# Reading a nanobody's contacts with RelE, one mutant at a time

The target is RelE, a bacterial addiction module toxin, and the binder is a nanobody.

Target, RelE: MKVIVRAKAKDDIDDLFAWIAKDNSTVAIKMVVNVHAHINRLETDGLAHMGHAGTVAGTLELVVYPYIIVYKVYERREIVIISVVHGARNR

Starting binder, numbered sequentially along the chain: EVQLVESGGGTVQPGGSLRLSCEVSGTTFSDHIYGWDRQAPGKQRELVATITRSGRTFYADSVKGRFAISRDKDKNTVYLEMNNLKPEDTAVYYCDVFRLPSRYRSDLRSWGQGTQVTVSS

The two are predicted to dock like this:
Amino acid sequence: MKVIVRAKAKDDIDDLFAWIAKDNSTVAIKMVVNVHAHINRLETDGLAHMGHAGTVAGTLELVVYPYIIVYKVYERREIVIISVVHGARNR
Amino acid sequence: EVQLVESGGGTVQPGGSLRLSCEVSGTTFSDHIYGWDRQAPGKQRELVATITRSGRTFYADSVKGRFAISRDKDKNTVYLEMNNLKPEDTAVYYCDVFRLPSRYRSDLRSWGQGTQVTVSS
């Protein structure tokens, strides 16, 4: 599977990094590494559908507590990472 | 291979202003998040300002409204404008780069040698 991180999701990851880093940059780095590790697992292990059905039709959600990776799987073996959001938001 | 060189530190009176510069080499400038952290003697290192890849800025509460981070892609330079300086701002200031991976990587942070800022009357 090919994983494509769209601009919104890149910005979300930058924002979560910067937000956490205000208090602890070591924790911020670890969270970004963990988010990227989960995204990469979608490609490497063939686990494209390991997320649960998202609140938006046709999307999947993969939890990296307290964040949620919102993504979509396409027929041409492509995965698009749409956004990364904090799990405390309304679903 | 990433090199970060800070400059612009010095001694100022309370209420004064300084502008720090950080010249970045050995990498594609626009690919990374940059920040400024500081460490005073006997204190923990504190990240005071961050600029994201898209240019959004974030600040520690201790400096919000007084400090401004910016960058100039044409000069490969990150700036920190510091206004209304207080004695508690006295520290060595470091320019940080946070390299987000295009794929998984483990070497995510580097910083320069630091520049001393001293605020005293």
């Amino acid at each position: 599977m090919k994983v494509i991180v769209r601009a919104k999701a890149k910005d979300d990851i930058d924002d979560l990094f910067a937000w956490i880093a205000k208090d602890n940059s070591t924790v911020a780095i670890k969270m970004v590494v963990n988010v990227h590790a989960h995204i990469n697992r979608l490609e490497t292990d063939g686990l494209a559908h390991m997320g649960h059905a998202g609140t938006v039709a046709g999307t999947l959600e993969l939890v990296v507590y307290p964040y949620i990776i919102v993504y979509k799987v396409y027929e041409r073996r492509e995965i698009v990472i749409i956004s990364v959001v904090h799990g405390a938001r309304n679903r | 291979e990433v090199q970060l060189v800070e400059s612009g530190g010095g001694t100022v009176q309370p209420g004064g202003s300084l502008r720090l510069s950080c010249e970045v080499s050995g990498t594609t400038f626009s690919d990374h998040i940059y920040g400024w952290d500081r460490q005073a003697p006997g204190k923990q290192r504190e990240l005071v300002a961050t600029i994201t890849r898209s240019g959004r800025t974030f600040y520690a509460d201790s400096v919000k409204g007084r400090f401004a981070i910016s960058r100039d892609k044409d000069k490969n330079t990150v700036y920190l404008e510091m206004n209304n300086l207080k004695p508690e701002d006295t520290a060595v200031y470091y320019c940080d780069v946070f390299r987000l991976p295009s794929r998984y990587r483990s070497d995510l942070r580097s910083w320069g040698q630091g520049t001393q800022v001293t605020v005293s009357s």

Every structure and every binding outcome here is computed by a model; none has been measured in the lab.

## 1. Thr52Val/Ser102Trp

I am working through a panel of designs and would appreciate your view: does Thr52Val/Ser102Trp make the nanobody stick better to RelE? In the starting binder, our first reference, Thr52 in CDR2 rests against the target's Asp14. Ser102 in CDR3 has no lasting contact.

Prediction: Yes, it improves binding. Val52 stays against Asp14, while Trp102 now covers the target's His36. The added aromatic surface may help, but the swaps arrive together, so neither earns the credit alone. Both carry forward into the new reference.

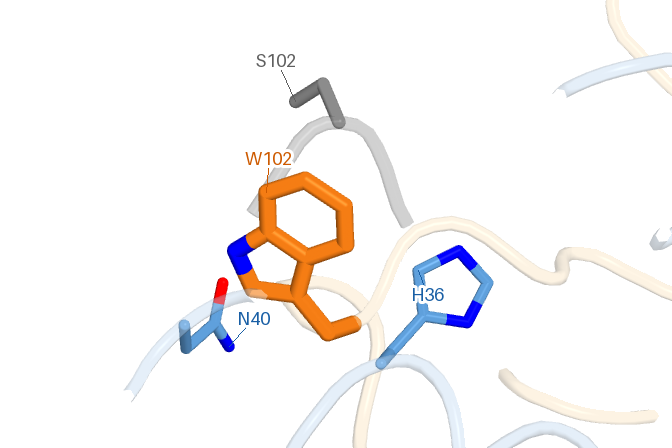
Close-up of Ser102Trp near the target's His36 and Asn40, with the old side chain gray, the new one orange, target residues blue and the old binder laid onto the new pose. Each close-up shows one of several predicted models, with close polar atoms joined by dashes; the text goes by what most predictions agree on, which may be fewer bonds.

## 2. Ser54Thr/Trp102Leu

Does Ser54Thr/Trp102Leu weaken binding? Ser54, in CDR2, lightly grazes the target's Asp11 and Asp14. Trp102 lies against His36.

Prediction: Yes, and by a large margin. Thr54 sits closer against Asp11, and Leu102 turns to the target's Val5 and Lys10, giving up His36. Losing the aromatic contact may contribute, though the pair can't be untangled. The reference stays as it was.

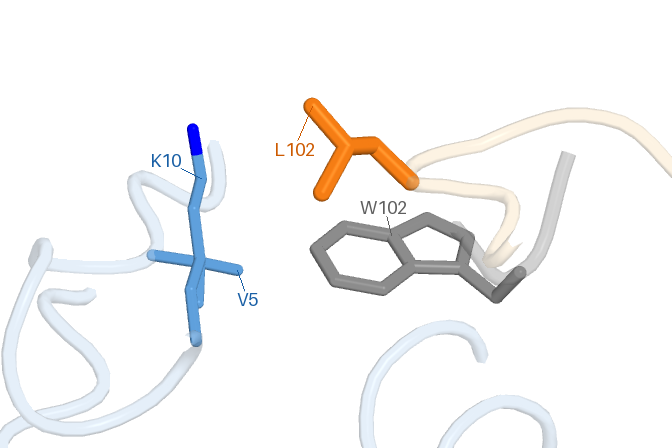
Close-up of Trp102Leu near the target's Val5 and Lys10, with the old binder laid onto the new pose.

## 3. Leu100Val

How does the Leu100Val mutant compare with the reference in its affinity for RelE? Leu100 is in CDR3, where it presses on the target's Phe17.

Prediction: It matches the reference closely. The shorter Val100 no longer makes a lasting contact, yet the predicted binding holds. The contacts don't explain why that loss costs so little. With no gain to keep, Leu100 remains.

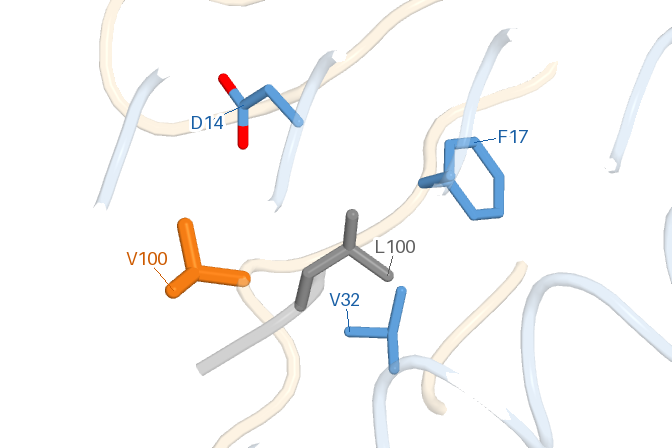
Close-up of Leu100Val, with the target's Asp14, Phe17 and Val32.

## 4. Tyr59Gln/Leu100Tyr

What happens to binding when the nanobody carries Tyr59Gln/Leu100Tyr? Tyr59, in CDR2, only skims the target's Lys22. Leu100 again rests on Phe17.

Prediction: Binding probably deteriorates. Gln59 skims Lys22 much as before, whereas Tyr100 leaves Phe17 for Val32 and His36. A polar hydroxyl may suit this greasy patch less well than leucine does, but the paired swap at 59 keeps that tentative. The reference is unchanged.

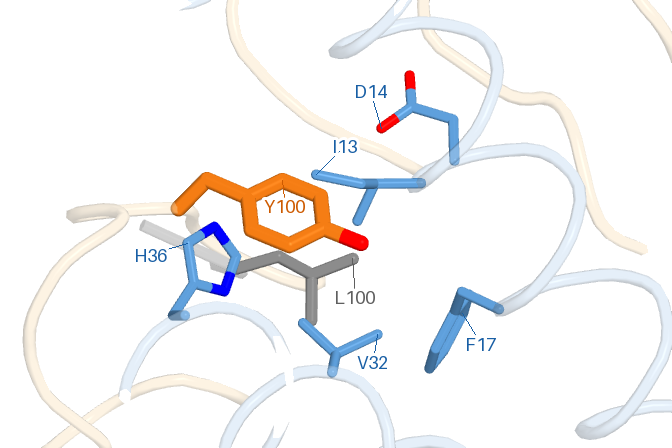
Close-up of Leu100Tyr, with the target's Ile13, Asp14, Phe17, Val32 and His36.

## 5. Tyr34Met/Trp102Gly

Would Tyr34Met/Trp102Gly make the binder stick better? Tyr34, in CDR1, has no steady contact with the target. Trp102 covers His36.

Prediction: No, it makes binding much worse. Met34 is as detached as Tyr34 was, and Gly102, with no side chain, leaves His36 uncovered. Arg56 packs more closely on the target's Asp15, without rescuing the result. Glycine's flexibility may loosen CDR3, but Tyr34Met could also matter. Neither swap is kept.

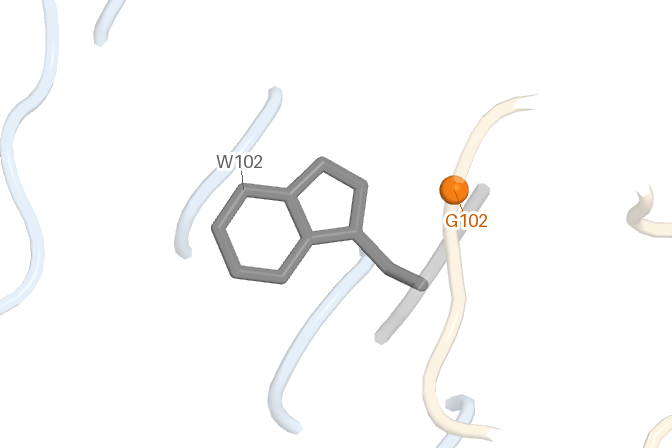
Close-up of Trp102Gly, with the old binder laid onto the new pose and no target residue close enough to be drawn.

## 6. Thr50Ser/Phe98Tyr

Does Thr50Ser/Phe98Tyr weaken binding? Thr50, in CDR2, packs against the target's Ala18. Phe98, in CDR3, stacks its bulk on Phe17.

Prediction: Yes, it does. Ser50 lacks threonine's methyl group and hardly reaches Ala18. Tyr98 still covers Phe17. The lost methyl contact is a plausible cost, as is the added hydroxyl at 98; this mutant can't separate them. The reference stands.

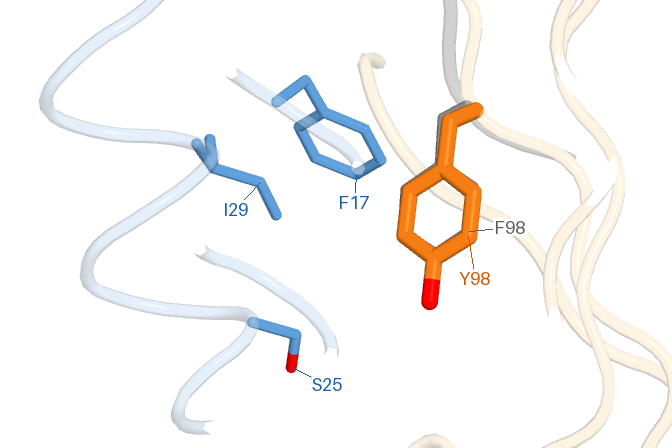
Close-up of Phe98Tyr, with the target's Phe17, Ser25 and Ile29.

## 7. Thr50Asp/Phe58Met

How does Thr50Asp/Phe58Met compare with the reference? Thr50 sits on Ala18. Phe58, also in CDR2, spreads across the target's Asp15, Ala18 and Trp19.

Prediction: It falls far short of the reference. The model can't place this mutant with confidence, so its new contacts aren't worth reading. An acid at 50 would probably be unwelcome near the target's Asp14 and Asp15, but the blame can't be divided between the swaps. Thr50 and Phe58 stay.

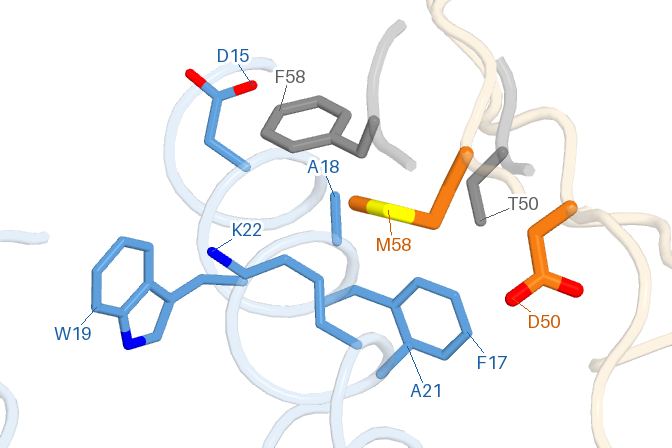
Close-up of Thr50Asp/Phe58Met, with the target's Asp15, Phe17, Ala18, Trp19, Ala21 and Lys22.

## 8. Phe98Asn

What happens to binding when the nanobody carries Phe98Asn? Phe98 is the CDR3 aromatic that rests on Phe17.

Prediction: Binding probably deteriorates sharply. Asn98 still touches Phe17, but it is smaller, polar and not aromatic, so it likely makes a poorer partner for that ring. This swap is alone, so the predicted loss belongs to it. Phe98 remains in the reference.

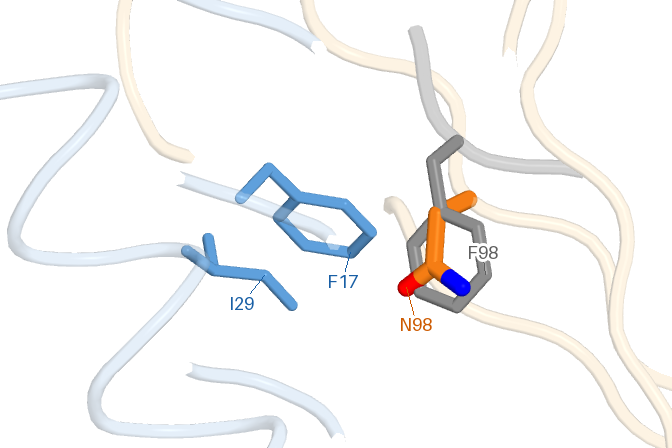
Close-up of Phe98Asn, with the target's Phe17 and Ile29.

## 9. Trp102Ser/Leu108Ile

Does Trp102Ser/Leu108Ile make the binder stick better? Trp102 covers His36. Leu108, also in CDR3, lies loosely near the target's Ile29 and Val33.

Prediction: Yes, it improves binding. Ser102 lets go of the target, but the neighboring Pro101 takes over at His36, and Ile108 settles firmly on Ile29. That greasy contact may help, though the swaps come as a pair. Both carry forward: position 102 is serine again, and Val52 remains.

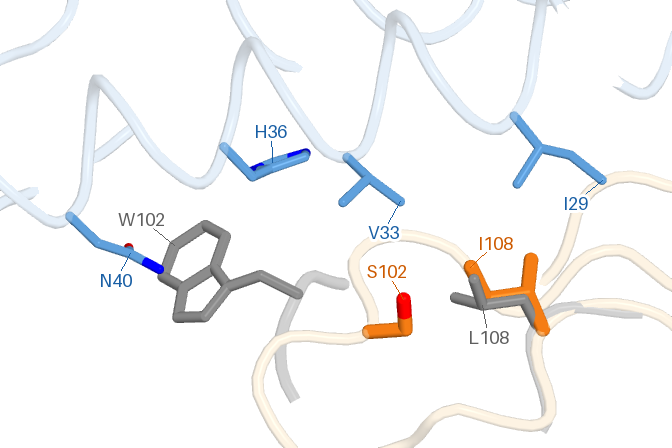
Close-up of Trp102Ser/Leu108Ile, with the target's Ile29, Val33, His36 and Asn40.

## 10. Phe58Trp/Pro101Met

Does Phe58Trp/Pro101Met weaken binding? Phe58 covers Asp15, Ala18 and Trp19. Pro101 lies on His36.

Prediction: Yes, it does. Trp58 keeps all its neighbors, while Met101 moves to Lys10. Leu100 gains a backbone hydrogen bond to His36, but Thr50 loses Ala18 and Ile108 loses Ile29. The larger Trp58 may crowd its surroundings; Pro101Met could equally be involved. The reference doesn't change.

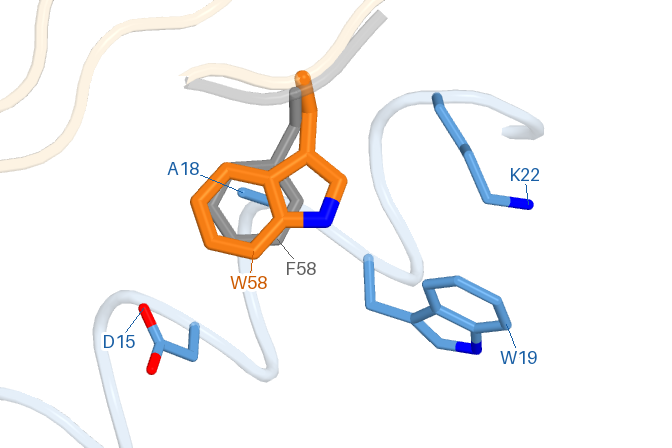
Close-up of Phe58Trp, with the target's Asp15, Ala18, Trp19 and Lys22.

## 11. Val52Ser/Arg109Ile

How does Val52Ser/Arg109Ile compare with the reference? Val52 packs on Asp14. Arg109, in CDR3, hydrogen-bonds to the target's Ser25.

Prediction: It falls far short of the reference. Ser52 still meets Asp14, and Ile109 trades the hydrogen bond for packing on Ile29. Ser54 gains a hydrogen bond to Asp11, but Thr50 loses Ala18 and Arg53 loses its packing on Asp14. Losing the polar link to Ser25 may hurt, though Val52Ser is not ruled out. Neither swap is adopted.

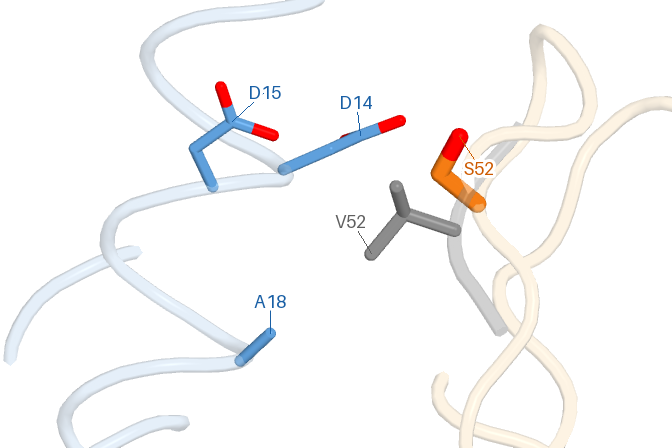
Close-up of Val52Ser, with the target's Asp14, Asp15 and Ala18.

## 12. Ser54Asp

What happens to binding when the nanobody carries Ser54Asp? Ser54 lies at the edge of CDR2, brushing Asp11 and Asp14.

Prediction: Binding probably deteriorates sharply. Asp54 puts a negative charge near the target's Asp15, and the whole binder adopts a different pose. Repulsion between like charges is the likely reason, and no second swap clouds it. Ser54 stays.

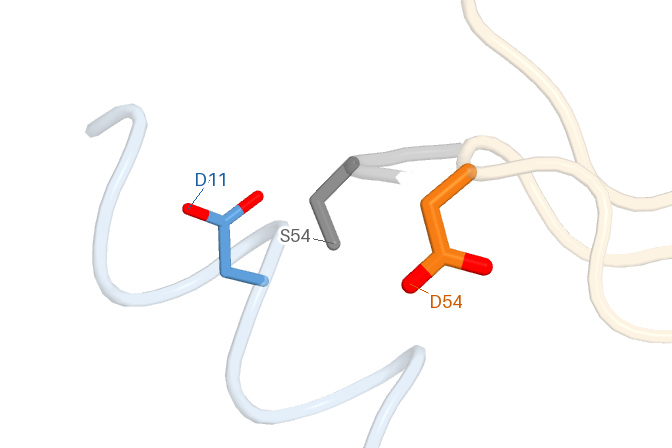
Close-up of Ser54Asp, with the target's Asp11.

## 13. Val52Thr/Phe58Tyr

Would Val52Thr/Phe58Tyr make the binder stick better? Val52 rests on Asp14, and Phe58 on Asp15, Ala18 and Trp19.

Prediction: No, it makes binding worse. Thr52 keeps its contact, and Tyr58 even gains a hydrogen bond to Asp15 while still packing on Ala18 and Trp19. The contacts therefore don't account for the decline, and the swaps can't be told apart. The reference holds.

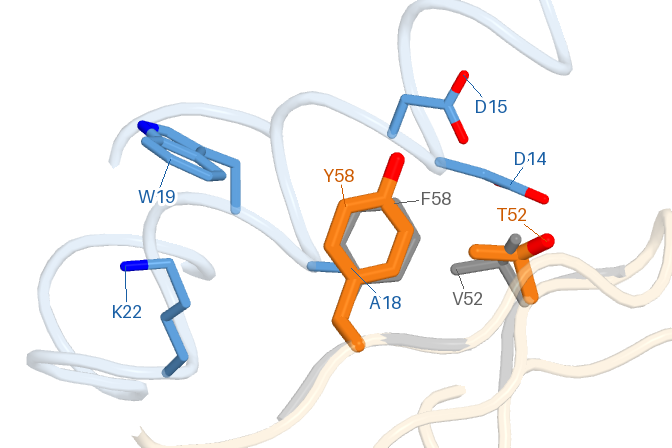
Close-up of Val52Thr/Phe58Tyr, with the target's Asp14, Asp15, Ala18, Trp19 and Lys22.

## 14. Tyr59Arg/Phe98Tyr

Does Tyr59Arg/Phe98Tyr weaken binding? Tyr59 skims Lys22. Phe98 packs on Phe17 and Ile29.

Prediction: Yes, it does. Both new residues keep the old neighbors, so lost contacts aren't the answer. Tyr98 adds a polar hydroxyl in greasy surroundings, a possible cost, but Tyr59Arg may share in it. Both positions revert to the reference.

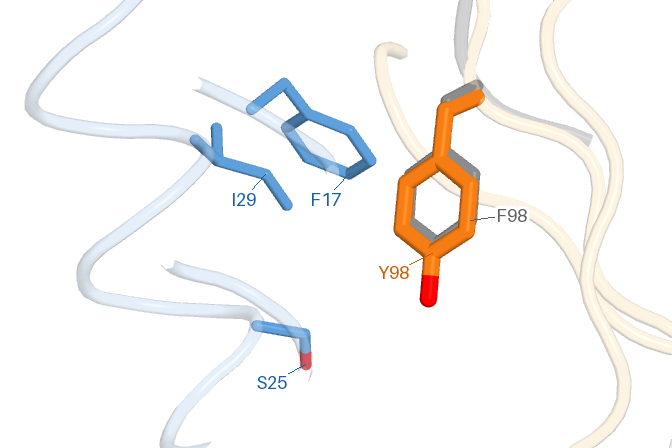
Close-up of Phe98Tyr, with the target's Phe17, Ser25 and Ile29.

## 15. Arg53Asn/Ile108Phe

How does Arg53Asn/Ile108Phe compare with the reference? Arg53, in CDR2, holds Asp14 through a salt bridge, packing and a backbone hydrogen bond. Ile108 packs on Ile29.

Prediction: It falls far short of the reference. Asn53 barely meets Asp14, Phe108 finds no steady partner, and Phe98 loses Ile29. Pro101 gains a backbone hydrogen bond to His36. Losing the positive charge opposite Asp14 is a likely cost, although Ile108Phe may add to it. Arg53 and Ile108 stay.

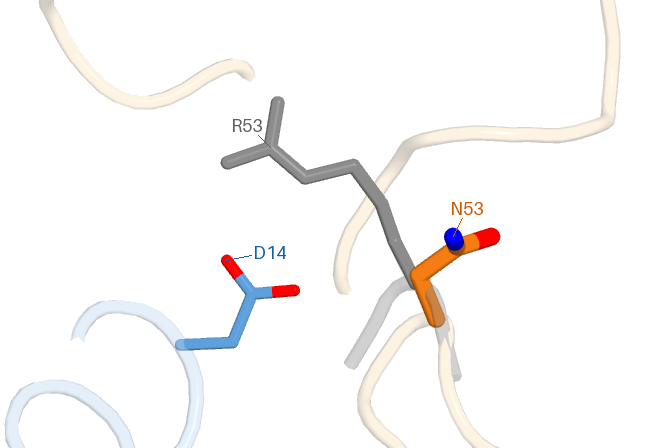
Close-up of Arg53Asn, with the target's Asp14.

## 16. Pro101Glu

What happens to binding when the nanobody carries Pro101Glu? Pro101, in CDR3, leans on His36.

Prediction: Binding probably improves. Glu101 itself has no steady contact. Instead, Arg103 now packs on His36 and the target's Ile39, and Leu47, in the framework, reaches Ser25. The benefit may come through these neighbors, but the contacts don't show how glutamate brings it about. Glu101 joins Val52 and Ile108 in the reference.

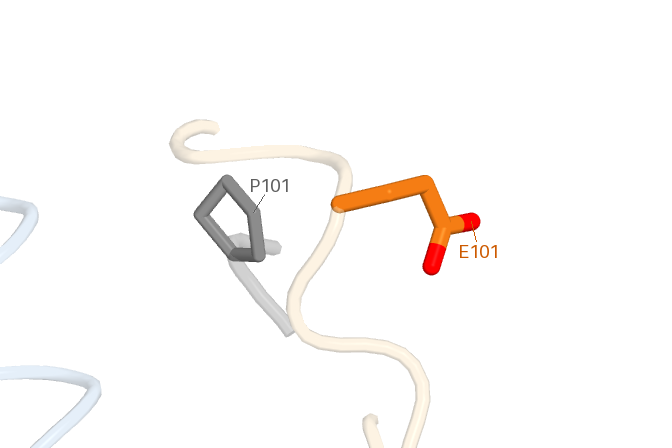
Close-up of Pro101Glu, with the old binder laid onto the new pose and no target residue close enough to be drawn.

## 17. Leu100Phe/Ile108Leu

Does Leu100Phe/Ile108Leu make the binder stick better? Leu100 now nestles among Ile13, Phe17 and Val32. Ile108 packs on Ile29.

Prediction: No, binding stays roughly where it was. Phe100 keeps Phe17 and Val32 but not Ile13, and Leu108 touches Ile29 and Val33 only lightly. Arg103 gains Val5, while Leu47 loses Ala21 and Ser106 loses Val33. Each swap preserves greasy character, which may be why the pair is tolerated. The reference is kept.

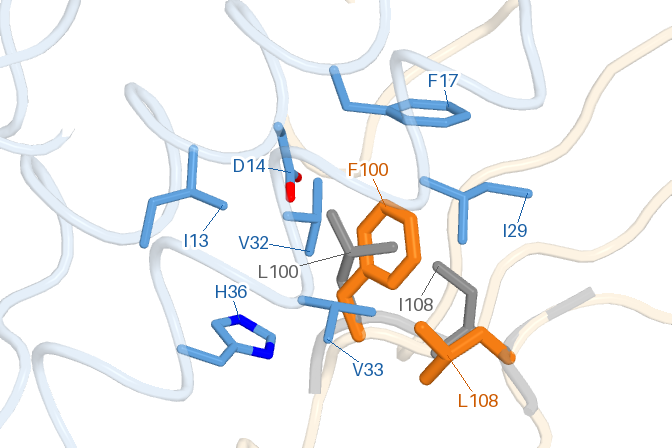
Close-up of Leu100Phe/Ile108Leu, with the target's Ile13, Asp14, Phe17, Ile29, Val32, Val33 and His36.

## 18. Ser102Asp

Does Ser102Asp weaken binding? Ser102 grazes His36 from CDR3.

Prediction: No, binding looks unaffected. Asp102 grazes His36 just as lightly. With so little contact before or after, the side chain probably has little influence here. Ser102 remains.

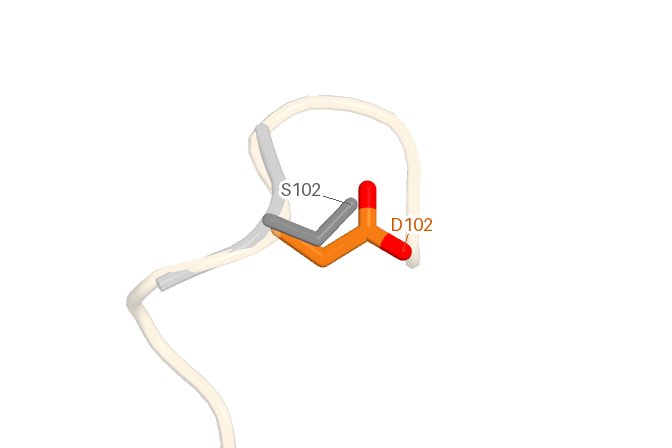
Close-up of Ser102Asp, with no target residue close enough to be drawn.

## 19. Phe58Val/Ile108Gln

How does Phe58Val/Ile108Gln compare with the reference? Phe58 covers Asp15, Ala18 and Trp19, and Ile108 packs on Ile29.

Prediction: It falls far short of the reference. Val58 keeps Ala18 and touches Lys22, but loses Asp15 and Trp19. Gln108 reaches Ile29 and Val33, while Arg103 loses His36, Ile39 and a backbone hydrogen bond to Asn40. Valine's smaller surface is a likely cost, with polar Gln108 a possible partner in it. Neither swap is retained.

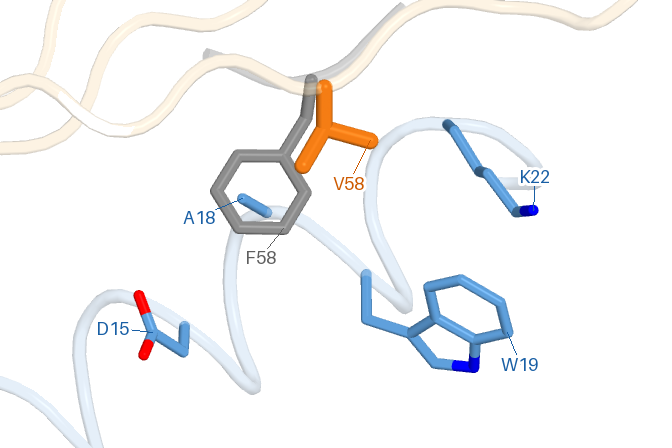
Close-up of Phe58Val, with the target's Asp15, Ala18, Trp19 and Lys22.

## The best design

The best predicted binder is the Pro101Glu mutant, which differs from the start by Thr52Val, Pro101Glu and Leu108Ile. Its predicted gain over the start is large.

Final binder: EVQLVESGGGTVQPGGSLRLSCEVSGTTFSDHIYGWDRQAPGKQRELVATIVRSGRTFYADSVKGRFAISRDKDKNTVYLEMNNLKPEDTAVYYCDVFRLESRYRSDIRSWGQGTQVTVSS

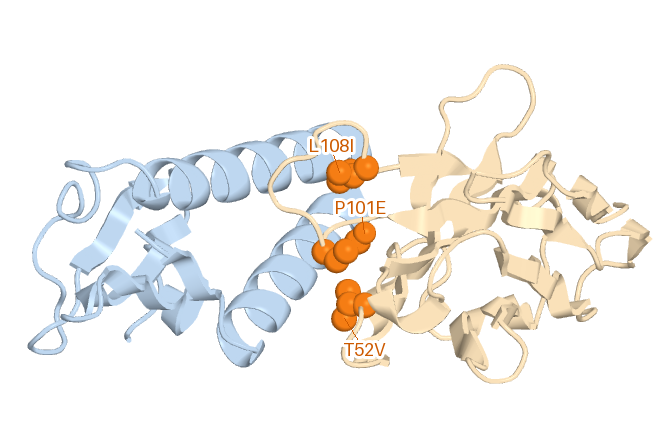
The whole final complex, with the target pale blue, the binder pale orange and the side chains that differ from the start shown as orange spheres.

## What RelE wants from a binder

The predictions favor a greasy center flanked by positive charge. In CDR3, Phe98 covers Phe17: asparagine alone is predicted to be much worse, and tyrosine does worse in both of its pairings. Position 100 accepts leucine, valine or, in a pair, phenylalanine; tyrosine fares worse, also in a pair. At 108, isoleucine or leucine looks suitable, while phenylalanine and glutamine appear only in mutants that fall far behind.

In CDR2, Phe58 is the safest choice on Ala18 and Trp19, since every mutant replacing it is predicted to lose ground, though always with a second swap. Thr50 and Val52 carry the same caveat.

For charge, keep Arg53 facing Asp14. Arg56 and Arg103 form salt bridges with Asp15 and Glu43 and were never replaced, so their importance is inferred from contacts alone. Arg109, bonded to Ser25, also merits keeping, though its only replacement came in a pair.

Avoid acids in CDR2 near the target's Asp14 and Asp15: Ser54Asp is the clearest warning. The rule is local, because in CDR3 Glu101 is predicted to help and Asp102 to be neutral. Position 102 needs no large side chain, since serine serves well in the best design. Finally, a retained or added contact doesn't guarantee better predicted binding, as Val52Thr/Phe58Tyr shows.